Designing a minibinder against a Clostridium phage integrase SAM-like domain

The starting design is a 94-residue minibinder, built from two helices and four strands, that lays its sheet across the helices of a phage integrase SAM-like domain-containing protein from Clostridium.

Target sequence, possibly a single domain of the protein: MNIWVLLKKFSEIYLEYESLYREKNTIEMKEYSLKKFKILNDMLLKDISNLDIQKCIDIMIKDGLSKQTIKNYLSMLKAMFNSAINQFNIITSNPVNNIKLPEDKGLKEKKALTQAQFQHLLDNRGLLNLITLLAL

Starting binder: MLSRRELIRRVRERAAEIADEYGYSVAIENDEDVIVVHYSNADDDGFMSYLKIIEEDGSISVSVDVYATDDNPEIERLAERVKRIFEEIAREAS

This is the structural model for those sequences.
Amino acid sequence: MNIWVLLKKFSEIYLEYESLYREKNTIEMKEYSLKKFKILNDMLLKDISNLDIQKCIDIMIKDGLSKQTIKNYLSMLKAMFNSAINQFNIITSNPVNNIKLPEDKGLKEKKALTQAQFQHLLDNRGLLNLITLLAL
Amino acid sequence: MLSRRELIRRVRERAAEIADEYGYSVAIENDEDVIVVHYSNADDDGFMSYLKIIEEDGSISVSVDVYATDDNPEIERLAERVKRIFEEIAREAS
Repeated sequence: MNIWVLLKKFSEIYLEYESLYREKNTIEMKEYSLKKFKILNDMLLKDISNLDIQKCIDIMIKDGLSKQTIKNYLSMLKAMFNSAINQFNIITSNPVNNIKLPEDKGLKEKKALTQAQFQHLLDNRGLLNLITLLAL
Repeated sequence: MLSRRELIRRVRERAAEIADEYGYSVAIENDEDVIVVHYSNADDDGFMSYLKIIEEDGSISVSVDVYATDDNPEIERLAERVKRIFEEIAREAS
């Protein structure tokens, strides 16, 4: 594999490789998840740093994605970079490292609020994730 | 056979029930032909369920998968239970 490969191209190669070992629905889920990092698509795989990844994460935070949502997508990206090291020998270190995630603001309070308020105050605006689920 | 609207409604209802039953928070992404549900507990651990809606010849089929980010057997077991629940909904939609 040429070390001068763009992220976009490597993601295609990675998903094709994974399709030998994974169910089709798993590949579709991986593809959907990796598209969250599409602003990096035109960078060489070897040139992507943790700071470039943090930029993607910062955008997700601004878009209102929760910590767990971001963790899920970041984990999918990390697996791809691990493959770039272990199966393809394109890079030597995984740039998905030391990434700052948002604090789920008042998760302890949100959970306590969710339990008590869900029982009593289903339409309260203070429960964004649950309000979105229930409003629909 | 379920319509797309009814499928989305059923998924949202079951996600809400699962969140309430296990004390999880949920966030749902609904993007064209994909529904993704993200589940988190008080310890910032969790998983996601991924549903891809496929329309062919006037009928709907749904593919389902789950993914847990942490090496936590309890979360992995819950994720697999959720997968089976949504696979049942997927069968009703087809």

Binder V34, V36, M48, Y50 and Y67 cover a largely nonpolar target surface formed by M29, Y32 and M76. Binder H38 hydrogen-bonds to target N72 and Y73, and binder D65 to target T26. Around the edge, binder E29 pairs with target K36, D44 with target K67, and D45 and D70 with target K71.

All structures and changes in binding described here are computed, and none has been measured. Each variant is built on, and compared with, the running best, initially the starting design.

1. The variant combining A42G, D44L and G46A is strongly disfavored by the calculation, which cannot place it reliably on the target. Binder D44 on strand 3 had supplied a salt bridge to target K67 and a backbone hydrogen bond to K71. Leucine cannot keep the charge pair, though moving a glycine from 46 to 42 may also disturb the local backbone.

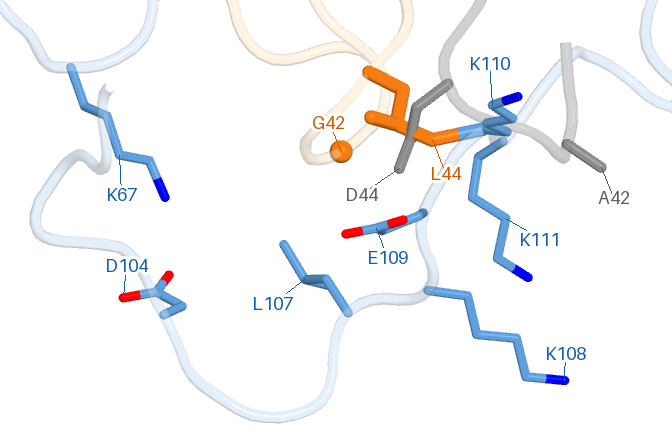
D44L and A42G near target K67, D104 and L107, with old side chains gray, new ones orange and target residues blue. Throughout, dashed lines are the polar contacts of just the one model drawn; the text goes by what most predictions agree on, which may be fewer bonds.

2. With V36A and Y50S, the design underperforms badly in silico and has no dependable binding mode. On the binder's middle strands, V36 had rested against target Y32, and Y50 against E28, M29 and Y32. Shrinking both probably hollows out the center of the interface.

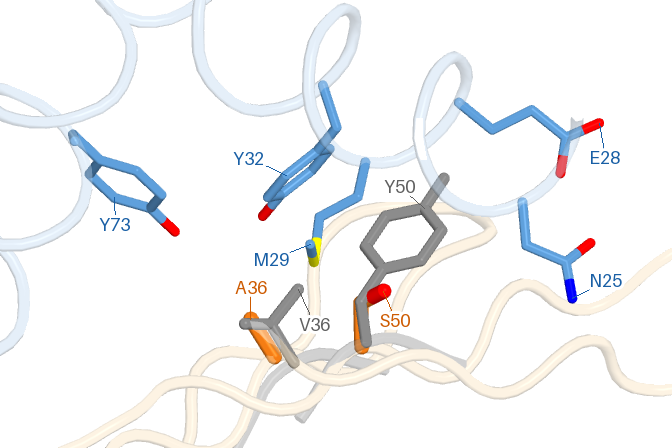
Y50S and V36A beside target E28, M29 and Y32.

3. I8V, E32D and D65A together outperform the starting design in silico and become the running best. Only position 65, on strand 4, touches the target: alanine gives up the hydrogen bond to T26 but still sits against N25 and M29. The binder shifts, and its K83 gains a salt bridge to target E23. Removing a carboxylate beside a methionine may lower the cost of shedding water, although the other two substitutions could contribute.

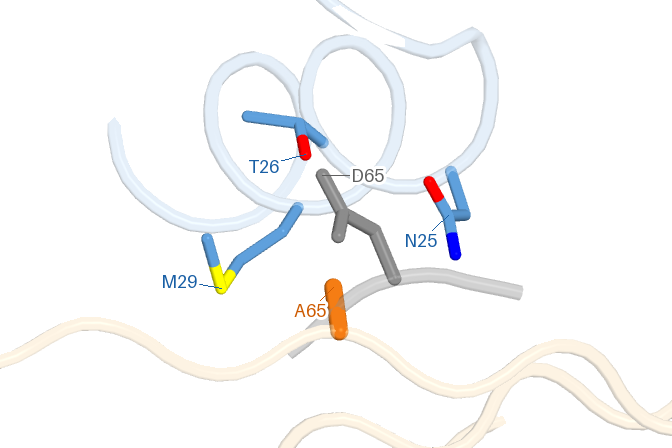
D65A with target N25, T26 and M29.

4. The calculation heavily disfavors E29Q, V36I and H38K, and the docking becomes uncertain. Binder Q29 cannot form the glutamate's salt bridge to target K36, while K38 puts a flexible cation where a ring had fitted against target T69 and Y73 and bonded to N72. Either could matter, as could extra bulk at 36 against target Y32.

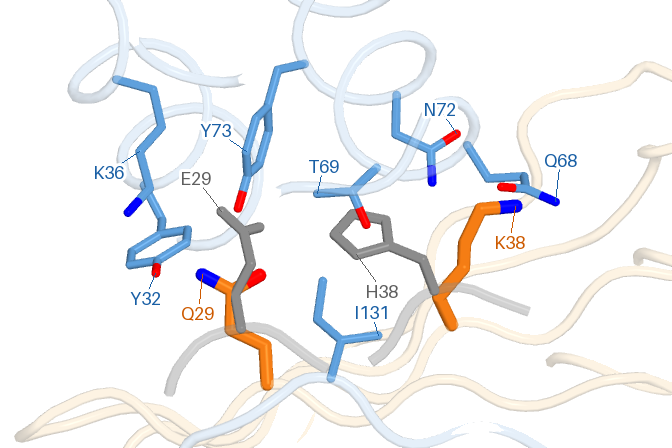
E29Q and H38K near target K36, T69, N72 and Y73.

5. A variant carrying E13K, A65W and Y67F underperforms by a wide margin in silico, with no trustworthy placement. Tryptophan may be too large for the space binder A65 occupies against target N25 and M29. Phenylalanine at 67 lacks the hydroxyl that bonded to target S75. Binder E13 had no lasting target contact.

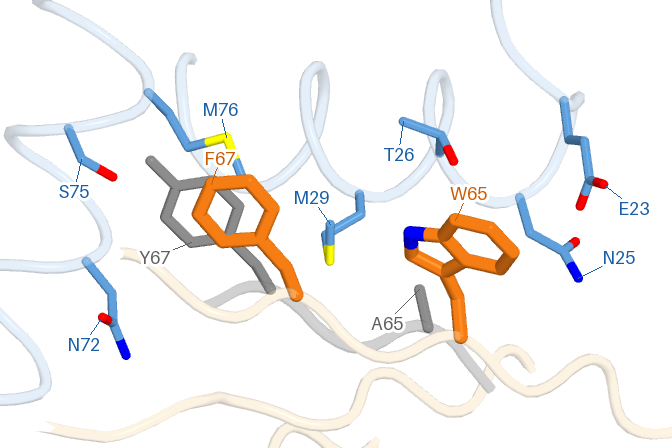
Y67F and A65W beside target N25, M29, S75 and M76.

6. E13L with D31W is disfavored by the calculation. Binder position 13, on helix 1, stays out of the interface, and W31 on strand 1 hydrogen-bonds to target Y32 just as the aspartate did. The binder moves, but the contacts offer no clear explanation.

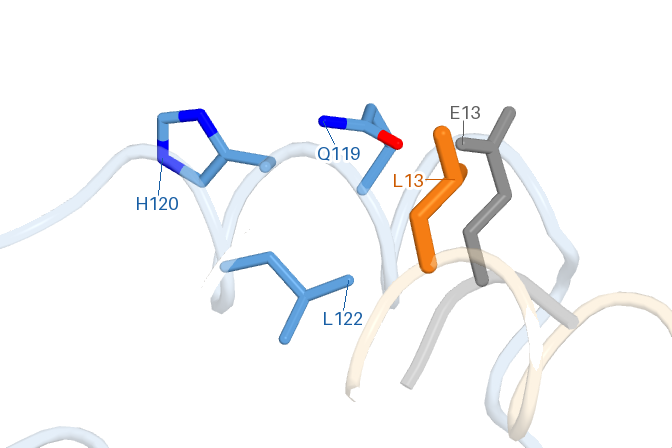
E13L with target Q119, H120 and L122.

7. D31M, Y39R and T69Y substantially underperform the running best in silico. The binder's new loop tyrosine adds packing on target M76 and a hydrogen bond to the N72 backbone, while R39 only grazes the target and M31 loses the bond to Y32. In the shifted complex, binder D44 and D45 lose their polar links to target K67 and K71, which may cost more than the tyrosine brings.

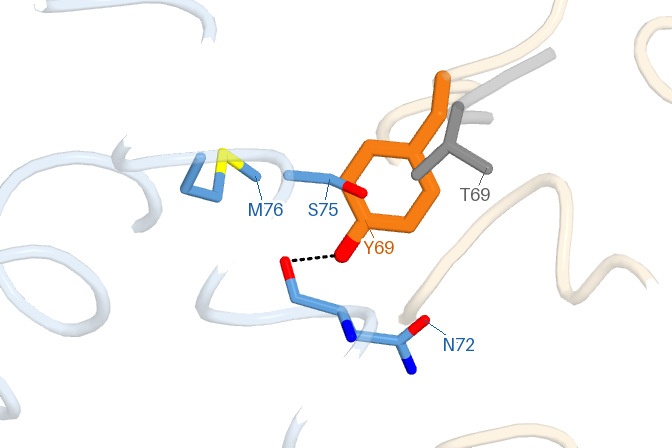
T69Y near target N72, S75 and M76, with the old binder overlaid on the new pose.

8. The combination of I28L, E29R and H38Q is sharply disfavored by the calculation. Binder R29 faces target K36 with like charge and loses the contacts with L65 and Y73. Binder Q38 still bonds to target N72 but leaves T69 and Y73, and L28 makes no contact. Binder D31 picks up the salt bridge to K36, apparently without making up for these losses.

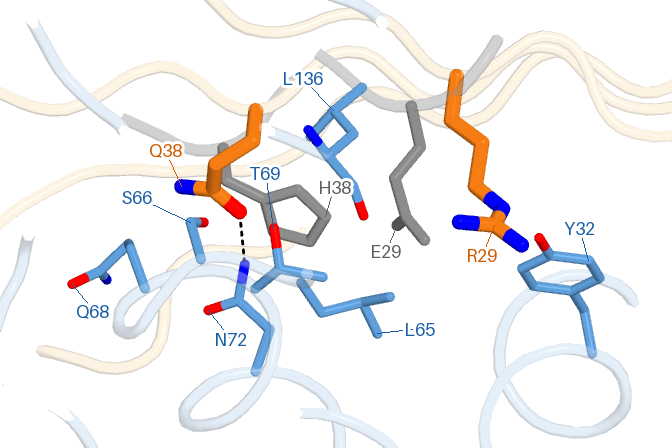
E29R and H38Q near target Y32, L65, T69 and N72.

9. In silico, D31L, V34K and V36L underperform. All three binder side chains touch target Y32, but the hydrogen bond from 31 is gone. As the binder resettles, its Y50 leaves target Y32, A65 leaves M29 and D45 leaves K71. Longer side chains around the target tyrosine may be displacing the neighboring packing.

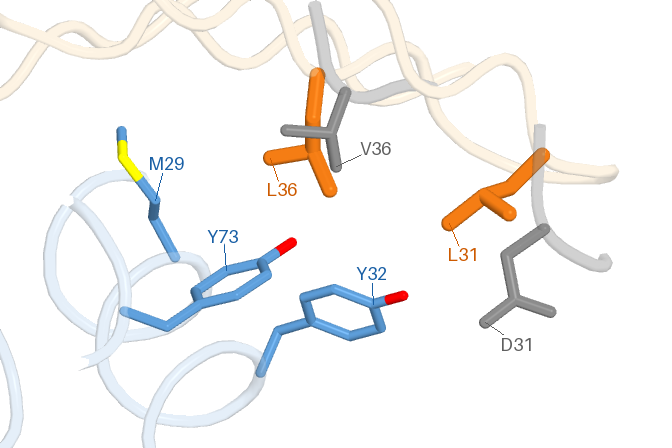
V36L and D31L with target M29, Y32 and Y73.

10. D20E with T69R is favored by the calculation, and both are carried forward. Binder E20 makes no target contact. The loop arginine keeps the threonine's packing on target N72 and S75, adds a hydrogen bond to N72 and lies along K71 despite their shared charge. The binder shifts, bringing its S25, A27 and H38 onto target Q68, and these gains plausibly outweigh the lost salt bridge between binder D45 and target K71.

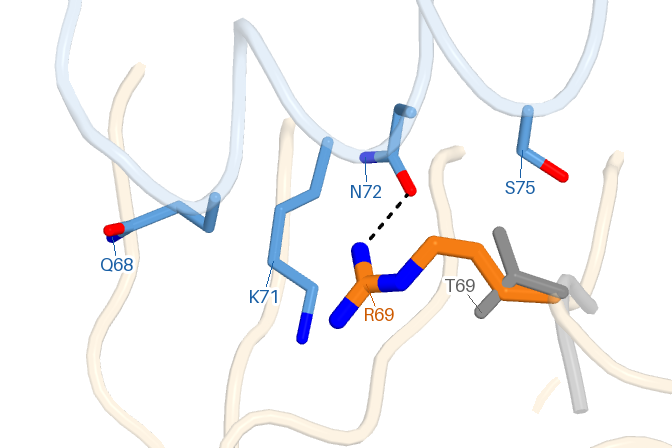
T69R among target Q68, K71, N72 and S75.

11. Adding A42F and A65H leaves a design that greatly underperforms in silico. Binder F42 reaches target L107 and K111, and H65 recovers a hydrogen bond to T26. However, binder S25 and A27 come off target Q68, and the backbone bond from binder F47 to target N72 disappears. The bulkier residues may keep the sheet from seating closely.

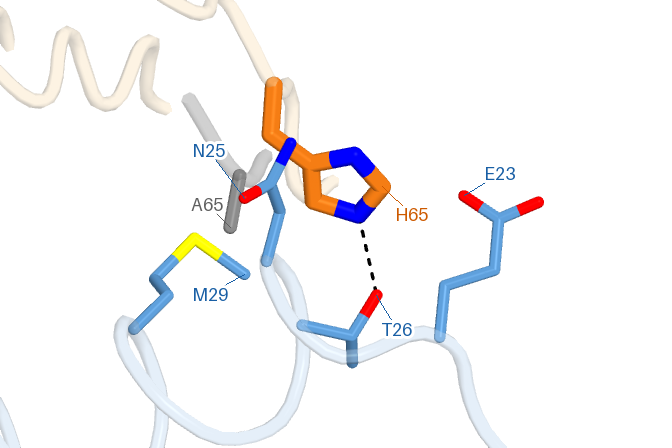
A65H with target E23, N25, T26 and M29.

12. E13R, S61D and R81E are neither favored nor disfavored by the calculation, so the running best stands. The binder shifts, but none of these positions holds a persistent target contact before or after, consistent with their tolerating changes of charge.

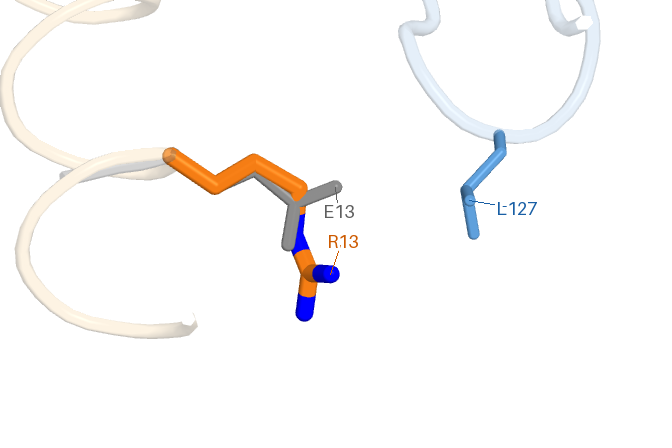
E13R and target L127, with the old binder overlaid on the new pose.

13. The variant with S49A, I75T and R81E outperforms in silico and becomes the running best. Binder A49 on strand 3 and T75 on helix 2 make no target contact, and E81 only brushes target R125. Binder S40 and M48 actually lose packing on target Q68 and M76, respectively. The contacts do not account for the gain, and R81E was also present in the previous, neutral variant.

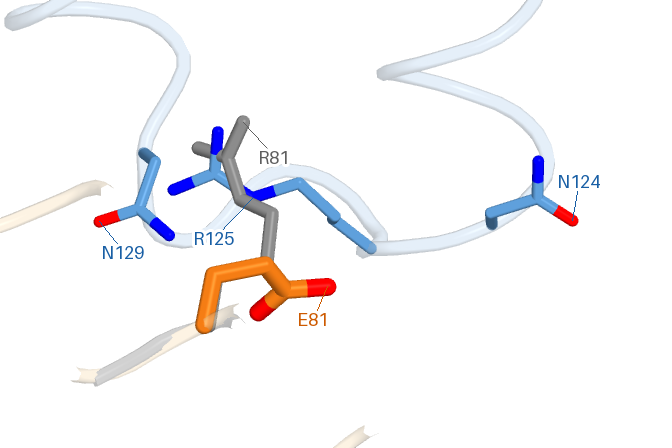
R81E near target N124, R125 and N129, with the old binder overlaid on the new pose.

14. R69A paired with E81F is strongly disfavored by the calculation, which yields no convincing complex. Alanine at binder position 69 cannot reproduce the arginine's hydrogen bond to target N72 or its reach along K71. Phenylalanine at 81 puts a hydrophobic ring at a probably exposed site on helix 2, which may add to the penalty.

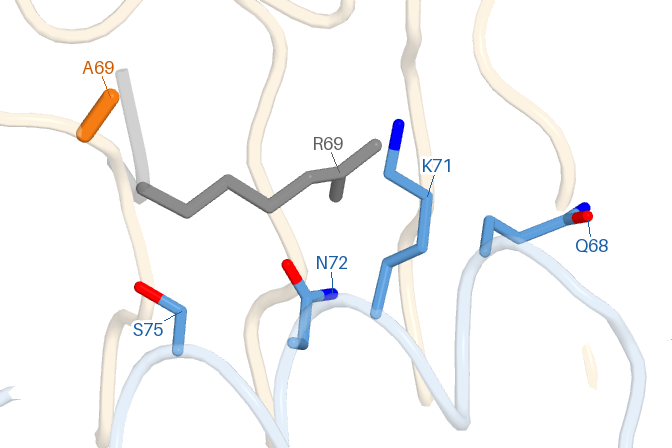
R69A near target Q68, K71, N72 and S75, with the variant overlaid on the earlier design's pose.

15. R14V, A42E and R69A also underperform in silico, though less severely. Binder V14 and E42 make no sustained target contact, and A69 only skims target N72 and S75. In the shifted complex, binder D70 pairs with target K71, but binder S25 and A27 lose Q68. This reverses several gains that arrived with R69, suggesting that the arginine helps set the binder's position.

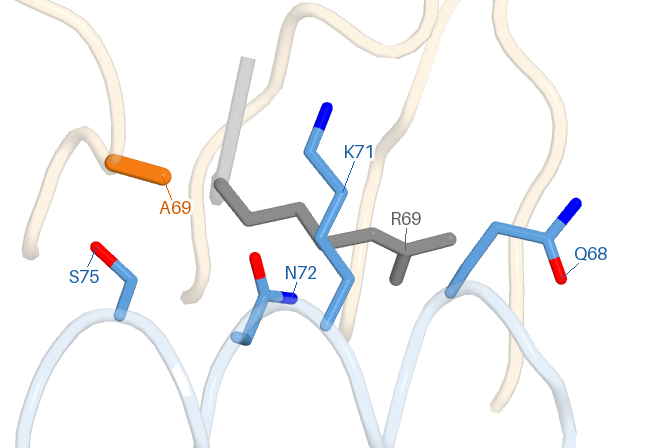
R69A with target Q68, K71, N72 and S75.

16. The calculation disfavors E20L, H38L and R77W by a large margin and leaves the binding mode unresolved. Binder positions 20 and 77 had been out of contact, whereas H38 on strand 2 had packed against target Q68, T69 and Y73 and hydrogen-bonded to N72 and Y73. Leucine cannot make those bonds, making it the likeliest cause.

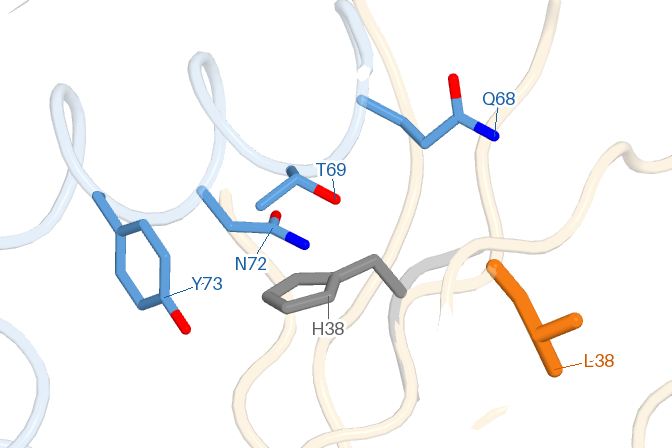
H38L near target Q68, T69, N72 and Y73, with the variant overlaid on the earlier design's pose.

17. Together, A42Y, Y67N and E74D underperform the running best in silico. Binder Y42 gains packing on target K110 and K111, and D74 stays clear of the interface. Binder N67 still touches target M29 and M76 but loses S75, and the missing ring and hydrogen bond probably outweigh the peripheral gain.

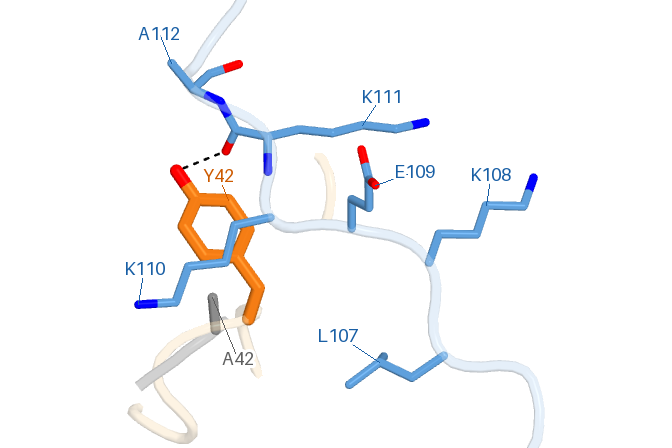
A42Y beside the target stretch from L107 to A112.

18. E29W with R77Y is heavily disfavored by the calculation. Binder Y77 finds a new, largely hydrophobic patch that includes target F118, L121, L122 and L133. Binder W29 lies against target G64 and L65 but forfeits the salt bridge to K36 and the hydrogen bond to Y73. Added nonpolar contact seems a poor exchange for those polar links.

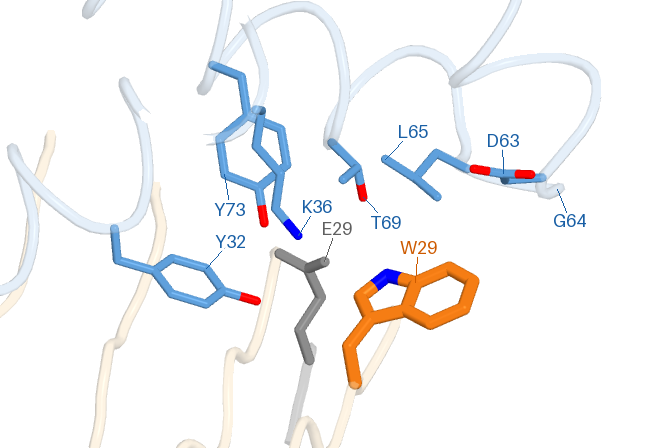
E29W near target K36, G64, L65 and Y73.

The best design overall is variant 13, which carries I8V, D20E, E32D, S49A, D65A, T69R, I75T and R81E. It far outperforms the starting design in silico, and its interface is predicted with confidence.

Final binder: MLSRRELVRRVRERAAEIAEEYGYSVAIENDDDVIVVHYSNADDDGFMAYLKIIEEDGSISVSVAVYARDDNPETERLAEEVKRIFEEIAREAS

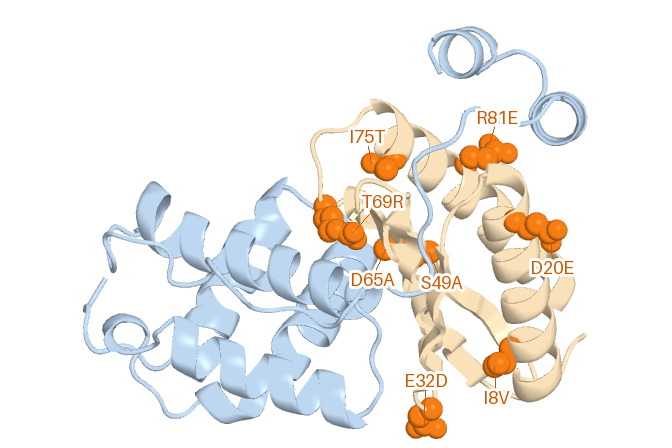
The final complex, with the target pale blue, the binder pale orange and side chains that differ from the start as orange spheres.

Because substitutions came in groups, the preferences at individual positions are inferences. The predictions favor a sheet that fits closely over target M29, Y32 and M76, with compact valines at binder 34 and 36, methionine at 48, tyrosine at 50 and a small alanine at 65. Binder 67 does best as tyrosine, which combines nonpolar packing with a hydrogen bond to target S75.

Around that core, the predictions favor specific polar partners: binder E29 for target K36 and Y73, D31 for target Y32, H38 for target N72 and Y73, D44 for target K67, and the long R69 for target N72. Binder S25 and A27 against target Q68 accompany the preferred fit, while the salt bridge from binder D45 appears dispensable.

The changes to avoid, as modelled, are removing the negative charge at 29 or 44, replacing H38 or Y67, shrinking 36, 50 or 69, and crowding 31, 34, 36 or 65 with larger side chains. Aromatic residues at 42 or 77 reach new target surface, but no variant carrying one is favored.